# Fitting a nanobody to a DUF3006 protein

How can a small binder grip a surface where greasy side chains lie among charged and polar ones? It has to cover the nonpolar patches without stranding groups that need water or a hydrogen-bonding partner. That is the problem posed by this target, a DUF3006 domain-containing protein from Bacillales.

Target sequence: MGVIFTDYGIEISIENGRYFLNYDEGELVPQFRTIEITFEEAEKAKLSPKDAYEVIIAFQNKELREKMKNNE

Starting nanobody: QVQLAETGGGLVQPGGARTLSCAASESSSNIILMGWYRQAPGKPRELVAEIVSERFIRYGDSLKGRFTISRDNAANTVNLQMNNLAPEDTALYYCNALVYRRRGPHRYWGQGTQVTVSS

In silico complex, binder last:
Amino acid sequence: MGVIFTDYGIEISIENGRYFLNYDEGELVPQFRTIEITFEEAEKAKLSPKDAYEVIIAFQNKELREKMKNNE
Amino acid sequence: QVQLAETGGGLVQPGGARTLSCAASESSSNIILMGWYRQAPGKPRELVAEIVSERFIRYGDSLKGRFTISRDNAANTVNLQMNNLAPEDTALYYCNALVYRRRGPHRYWGQGTQVTVSS
């Protein structure tokens, strides 16, 4: 496993050919979370802070959609 | 430092609508996202909505499409349109901005604007 990018409060790493993004999802206290992303999402997240948070929000919305689907 | 000024709170009848607005004092490309949180008495602060851009918006889990967040392209202003309001929407609504700083991103909070839904 190796960290390939650290900036603006996120960290991207590779483990066994899989890409991961670590970010702080806490509002008042730090609450770090690691999510699995694609290569394309990793490349996007490195472009700017806004691009990185677009990747994060897209993941969060996908996760919510799956949660709502499983509960219906 | 970023100053956030909320407007639009007040008393509203059940089923009513209200728009909250928030202006950030810093005209800065360093604002990663803006959004709204709310806190009812005795409850934790919870996400209402946050926006990076028109295609990247996150809403809180329980809002059921009744709220819409948007950003004014000409200003660092974020708006929250709230429709079909119910007593459970009564809360102090806080504007929030996530701003890139040298030490990493930092969240700034407004003082809050009260929305009260009562018959």

Residues are numbered sequentially along each chain, not by an antibody scheme. The site combines a helical face of the target, including Pro49, Lys50, Tyr53, Glu54, Ile57, Gln60 and Asn61, with Asp7 on a strand and Tyr8, Gly9, Glu27 and Leu28 in loops. Every edit is made to the binder and judged against the best design so far. All structures and binding effects here are computed, not measured, and may be mistaken.

## The binder's loops along the helical face

Trial 1. What does Ile57Thr do in the binder's CDR2?

Result: It is predicted to destabilize the complex greatly. The binder's Ile57 makes a backbone hydrogen bond to target Asn61, whereas the variant cannot be placed reliably. Threonine has the same backbone groups, so the smaller, more polar side chain may fail to support the loop.

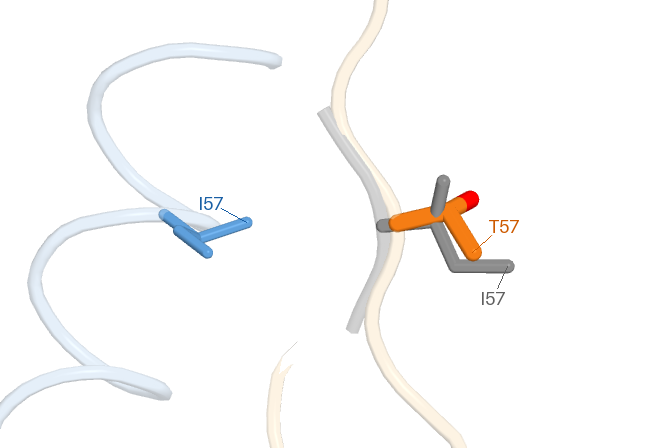
Ile57Thr, overlaid on the earlier design's pose near target Ile57, with the old side chain gray, the new one orange and the target blue. These views use one predicted model apiece and draw its polar contacts as dashes; some don't hold up in repeat predictions, and the text doesn't count them.

Trial 2. How does Ile32Tyr, in CDR1, fare?

Result: Predicted affinity is far lower. Ile32 rests against target Pro49 and Tyr53, two rings that suit a compact hydrocarbon side chain. With tyrosine, no dependable binding arrangement emerges, perhaps because it is too long for the space.

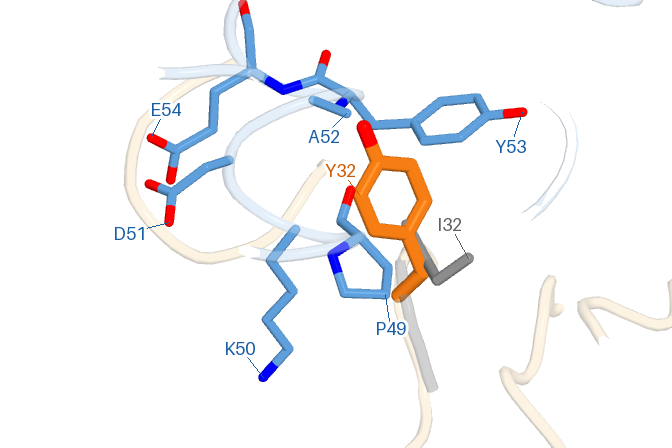
Ile32Tyr, overlaid on the earlier pose beside target Pro49, Lys50, Tyr53 and Glu54.

Trial 3. What happens with Leu98Phe in CDR3?

Result: The variant comes out behind in the prediction. Leu98 lies against target Tyr53. Phenylalanine could in principle stack there, but the variant's position is uncertain, and a rigid ring may fit less well than a branched chain.

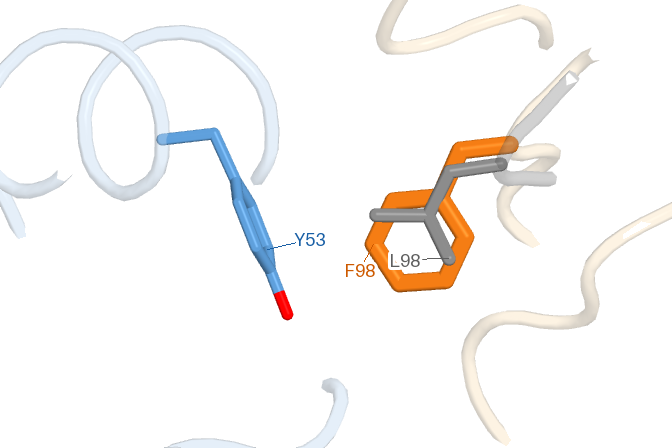
Leu98Phe beside target Tyr53.

Trial 4. And if the same position gets smaller, with Leu98Ser?

Result: This design is predicted to bind much more weakly. Serine offers little to replace leucine's contact with target Tyr53, and the docking is again unreliable. Together, the two variants suggest that this spot needs both nonpolar surface and a particular shape.

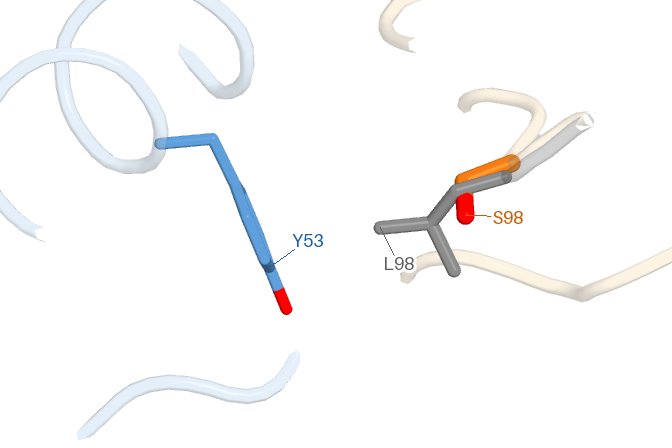
Leu98Ser, overlaid on the earlier pose next to target Tyr53.

Trial 5. What follows from Phe56Met in CDR2?

Result: The prediction puts it far behind. Phe56 leans on target Glu54, whose side chain has a nonpolar stem below its charge. Flexible methionine may cover that stem less well than a flat ring, though the variant yields no trustworthy structure to check.

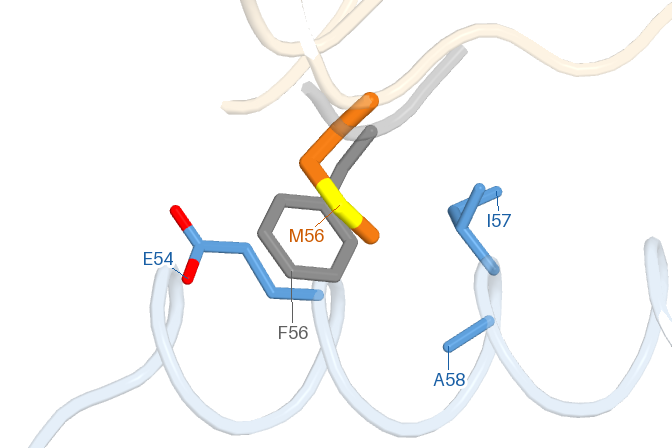
Phe56Met with target Glu54, Ile57 and Ala58.

Trial 6. How does the complex respond to Ile31Trp in CDR1?

Result: A large drop in affinity is predicted. Ile31 only grazes target Lys50, and the tryptophan variant has no well-defined placement. So little contact cannot explain the loss; the large ring might disturb CDR1 itself.

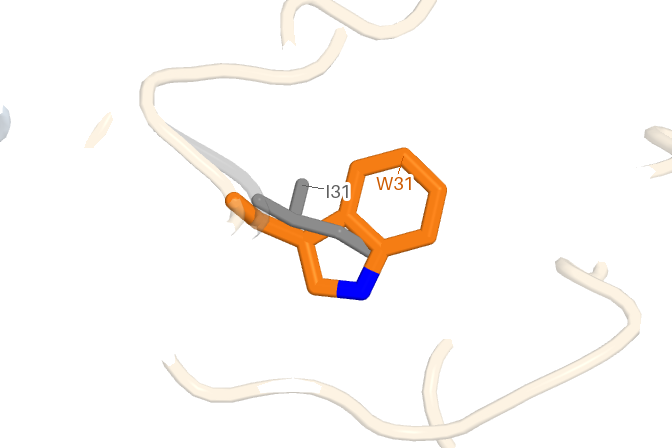
Ile31Trp, overlaid on the earlier pose, with no target residue close enough to draw.

## Around the rim of the interface

Trial 7. What is the effect of Glu54Pro in the binder's CDR2?

Result: It is predicted to stabilize the complex and is carried forward. Neither residue keeps in contact with the target, so contacts do not account for the gain. Proline may stiffen the turn, or it may help to remove a negative charge from the loop that faces the target's own Glu54.

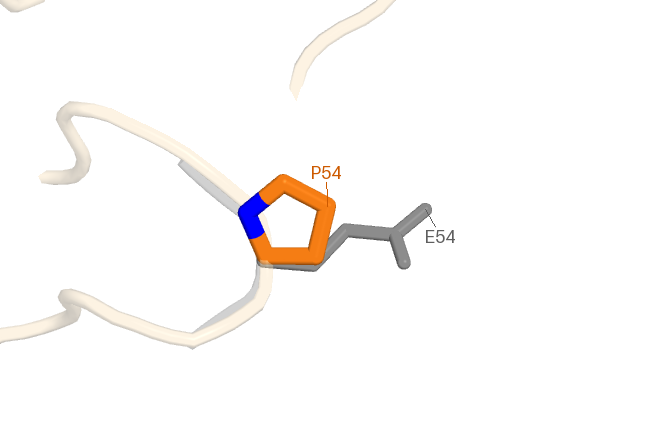
Glu54Pro, with no target residue within drawing range.

Trial 8. What about Ile31Tyr, back in CDR1?

Result: Predicted binding is much weaker. Where isoleucine brushes target Lys50, tyrosine leaves the whole docking in doubt. Both aromatics tried here fare badly, hinting that the loop depends on isoleucine's compact shape.

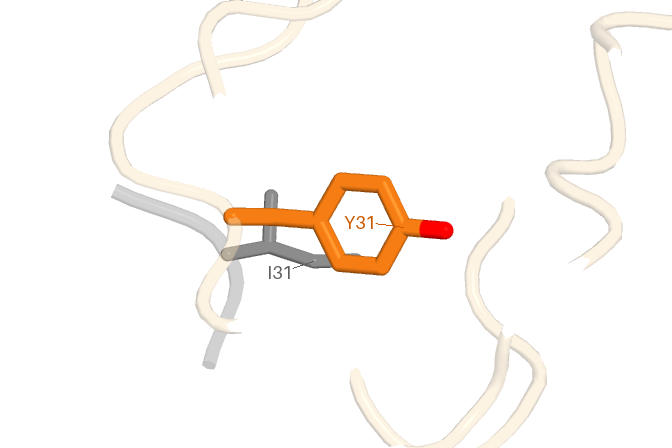
Ile31Tyr, with no target residue near enough to show.

Trial 9. How does Tyr100Met play out in CDR3?

Result: Predicted affinity is higher, and the edit joins Glu54Pro in the best design so far. Methionine touches target Tyr8 and Pro49, just as tyrosine does. With the partners unchanged, the gain may come from a flexible nonpolar chain settling more comfortably against the two rings.

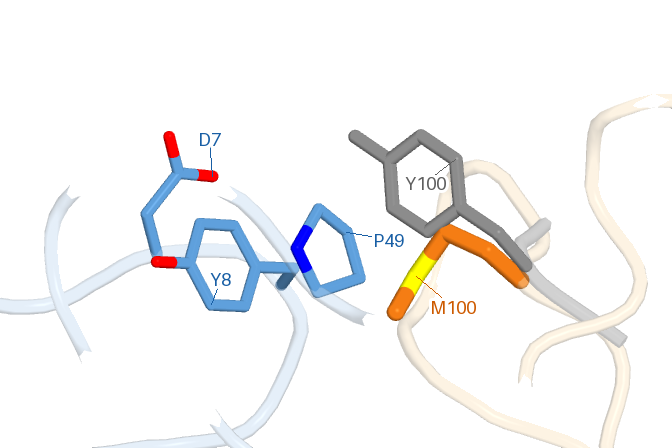
Tyr100Met with target Asp7, Tyr8 and Pro49.

Trial 10. What does Leu33Val do in CDR1?

Result: It comes out behind in the prediction. Leu33 only skims target Tyr53 and Ile57. Valine sits more firmly on Tyr53, and binder Val52 gains contact with target Ile57, so the contacts do not explain the setback. Leucine's shape may matter within the nanobody.

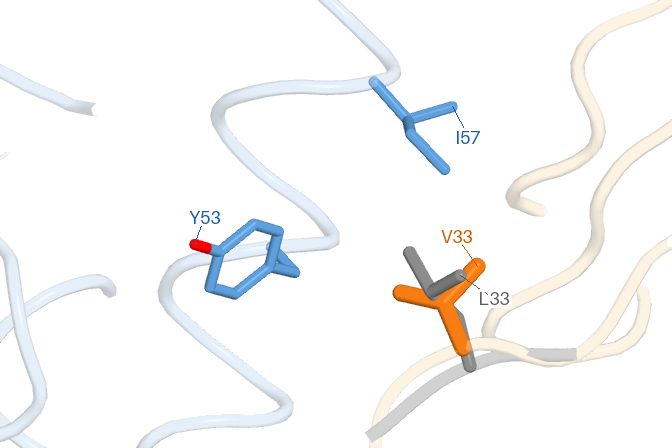
Leu33Val near target Tyr53 and Ile57.

Trial 11. What comes of reversing a charge in CDR2 with Arg55Glu?

Result: Predicted affinity is essentially unchanged, and Arg55 stays. Neither side chain has a lasting contact with the target, which probably explains why either charge is tolerated.

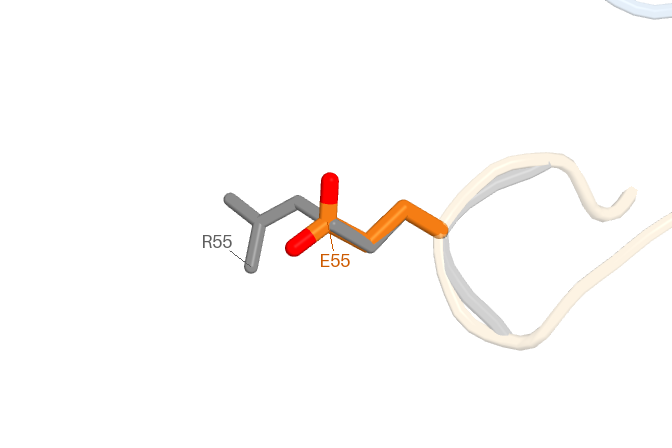
Arg55Glu, with no target residue close enough to appear.

Trial 12. What happens when CDR3 takes Gly104Met?

Result: The design is predicted to bind more tightly and becomes the best design so far. Gly104 hardly reaches target Tyr8, while methionine settles against target Gly9, where the lack of a side chain leaves backbone available to cover. Binder Arg103 also gains a salt bridge to target Asp7. Either change could contribute, and this trial cannot separate them.

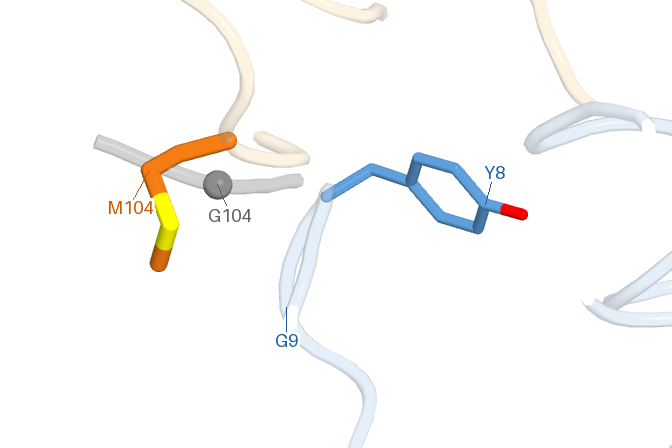
Gly104Met beside target Tyr8 and Gly9.

## CDR2 and its neighbouring loops

Trial 13. What difference does one methyl group make in CDR2, with Ser53Thr?

Result: The edit is predicted to destabilize the complex severely. Ser53 forms a hydrogen bond with target Glu54, but threonine scarcely meets that residue. The hydroxyl is still present, so the added methyl probably keeps it from lining up with the acidic group.

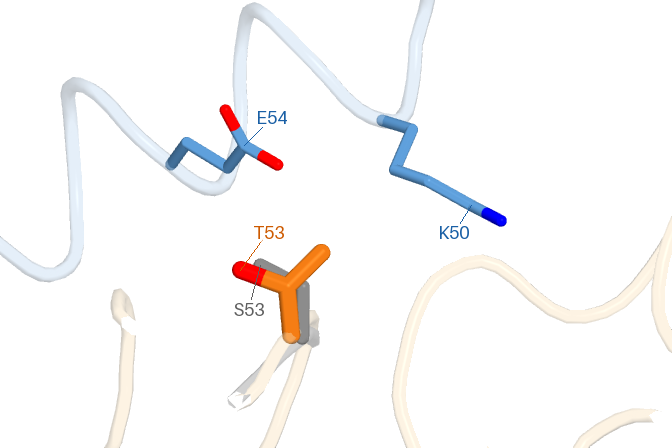
Ser53Thr with target Lys50 and Glu54.

Trial 14. How does the binder's Ile57Leu compare?

Result: It comes out level in the prediction and is not adopted. The backbone hydrogen bond to target Asn61 survives, and binder Arg58 gains one to target Gln60 without any clear benefit. Set beside the threonine variant, this suggests that nonpolar bulk matters more here than the exact branching.

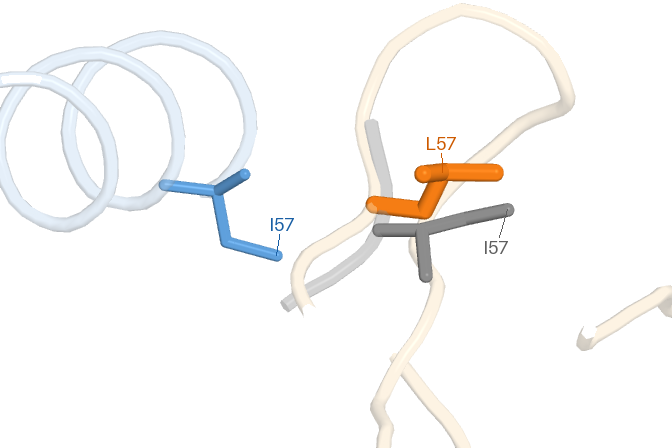
The binder's Ile57Leu next to target Ile57.

Trial 15. What does an aromatic ring do in CDR1, with Leu33Phe?

Result: Predicted affinity falls sharply. Phenylalanine presses on target Tyr53, whereas leucine only lightly touches Tyr53 and Ile57. As with valine, more contact accompanies a poorer outcome. Leucine may be the shape that best lets its neighbours fit.

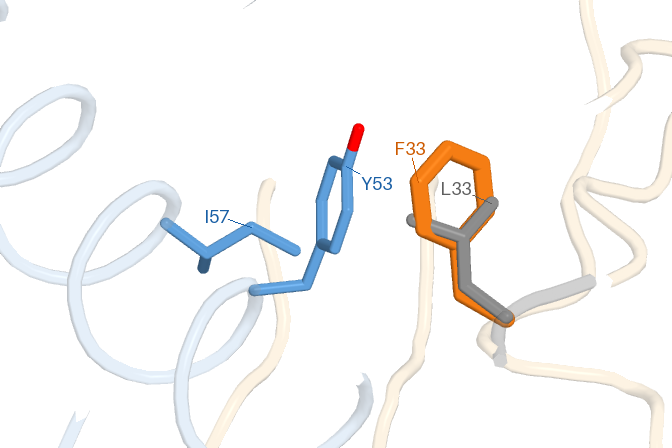
Leu33Phe near target Tyr53 and Ile57.

Trial 16. Where does Arg58Gly, in CDR2, leave the design?

Result: It lands far behind in the prediction. Arg58 lies along target Gln60, and the glycine variant finds no convincing position on the target. Removing the side chain takes away that contact and may also loosen the backbone beside the binder's Ile57.

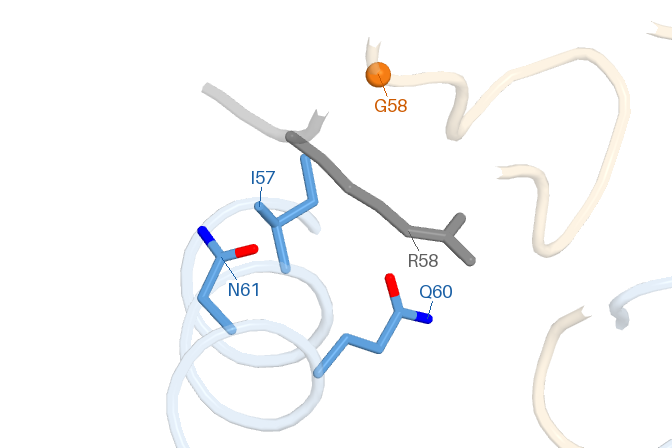
Arg58Gly with target Ile57, Gln60 and Asn61.

Trial 17. What is the effect of Glu50Ile at the base of CDR2?

Result: The variant is predicted to bind more weakly. Glu50 makes only glancing contact with target Ile57 and Gln60. Isoleucine packs against target Ile57, as does binder Arg58, which also gains a hydrogen bond to Gln60. These gains leave the outcome unexplained, though glutamate might help by balancing the nearby arginine's charge.

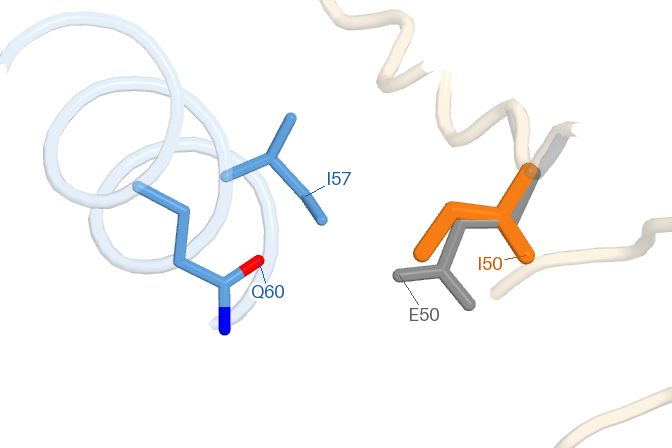
Glu50Ile beside target Ile57 and Gln60.

Trial 18. How does Arg103Gly fare in CDR3?

Result: Predicted affinity stays about the same, and Arg103 is retained. Arginine has a salt bridge to target Asp7 and a backbone-to-backbone hydrogen bond with target Tyr8, while glycine merely brushes Tyr8. Such bonds may be worth little where water competes for them. The salt bridge is therefore unlikely to be the main reason Gly104Met helps.

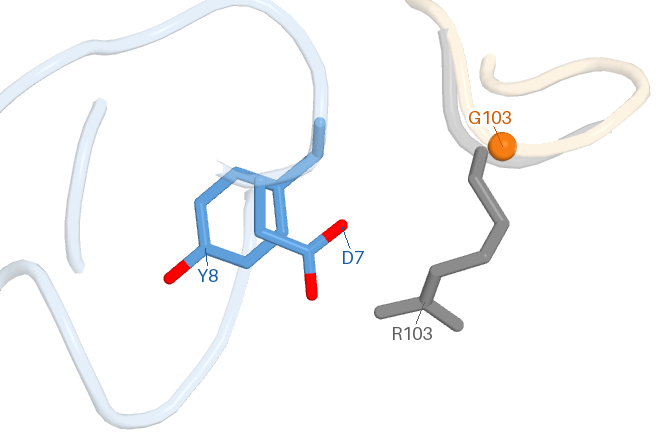
Arg103Gly with target Asp7 and Tyr8.

## What this target wants from a binder

The best design overall carries Glu54Pro, Tyr100Met and Gly104Met. It is predicted to bind much more tightly than the starting nanobody, although its modelled interface is only moderately certain.

Final nanobody: QVQLAETGGGLVQPGGARTLSCAASESSSNIILMGWYRQAPGKPRELVAEIVSPRFIRYGDSLKGRFTISRDNAANTVNLQMNNLAPEDTALYYCNALVMRRRMPHRYWGQGTQVTVSS

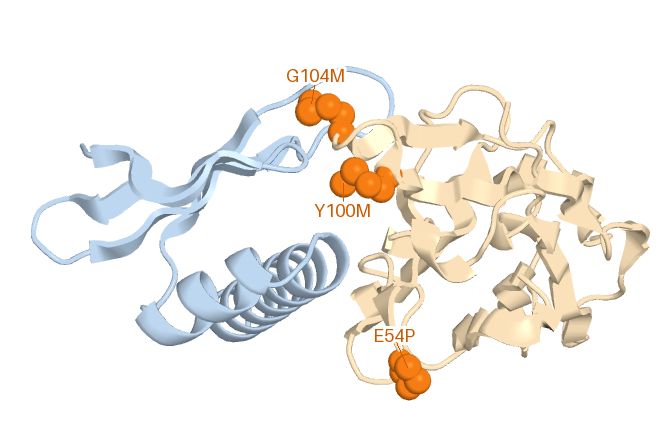
The final complex, with the target pale blue, the binder pale orange and the side chains that differ from the start as orange spheres.

On the helical face, the predictions favor a close fit of nonpolar side chains, with binder Ile32 and Leu98 against target Tyr53 and the ring of Phe56 over target Glu54 and Ala58. They favor a small serine at binder position 53 to hydrogen-bond with target Glu54, isoleucine or leucine at 57, whose backbone meets target Asn61, and arginine at 58 alongside target Gln60. Binder Val52 also touches this face, and Tyr37, Arg107 and Trp109 meet the target loop bearing Glu27, but their importance is untested.

Toward target Tyr8, Gly9 and Pro49, the predictions favor flexible, nonpolar methionines at binder positions 100 and 104. They also prefer proline at binder position 54, away from direct contact, and show little preference among the residues tried at 55 and 103.

The computed outcomes argue against aromatic replacements at binder positions 31, 32, 33 and 98, against small residues at 57, 58 and 98, and against even an extra methyl at 53. They also favor leaving the binder's Leu33 and Glu50 alone, since added contact with this target does not by itself raise predicted affinity.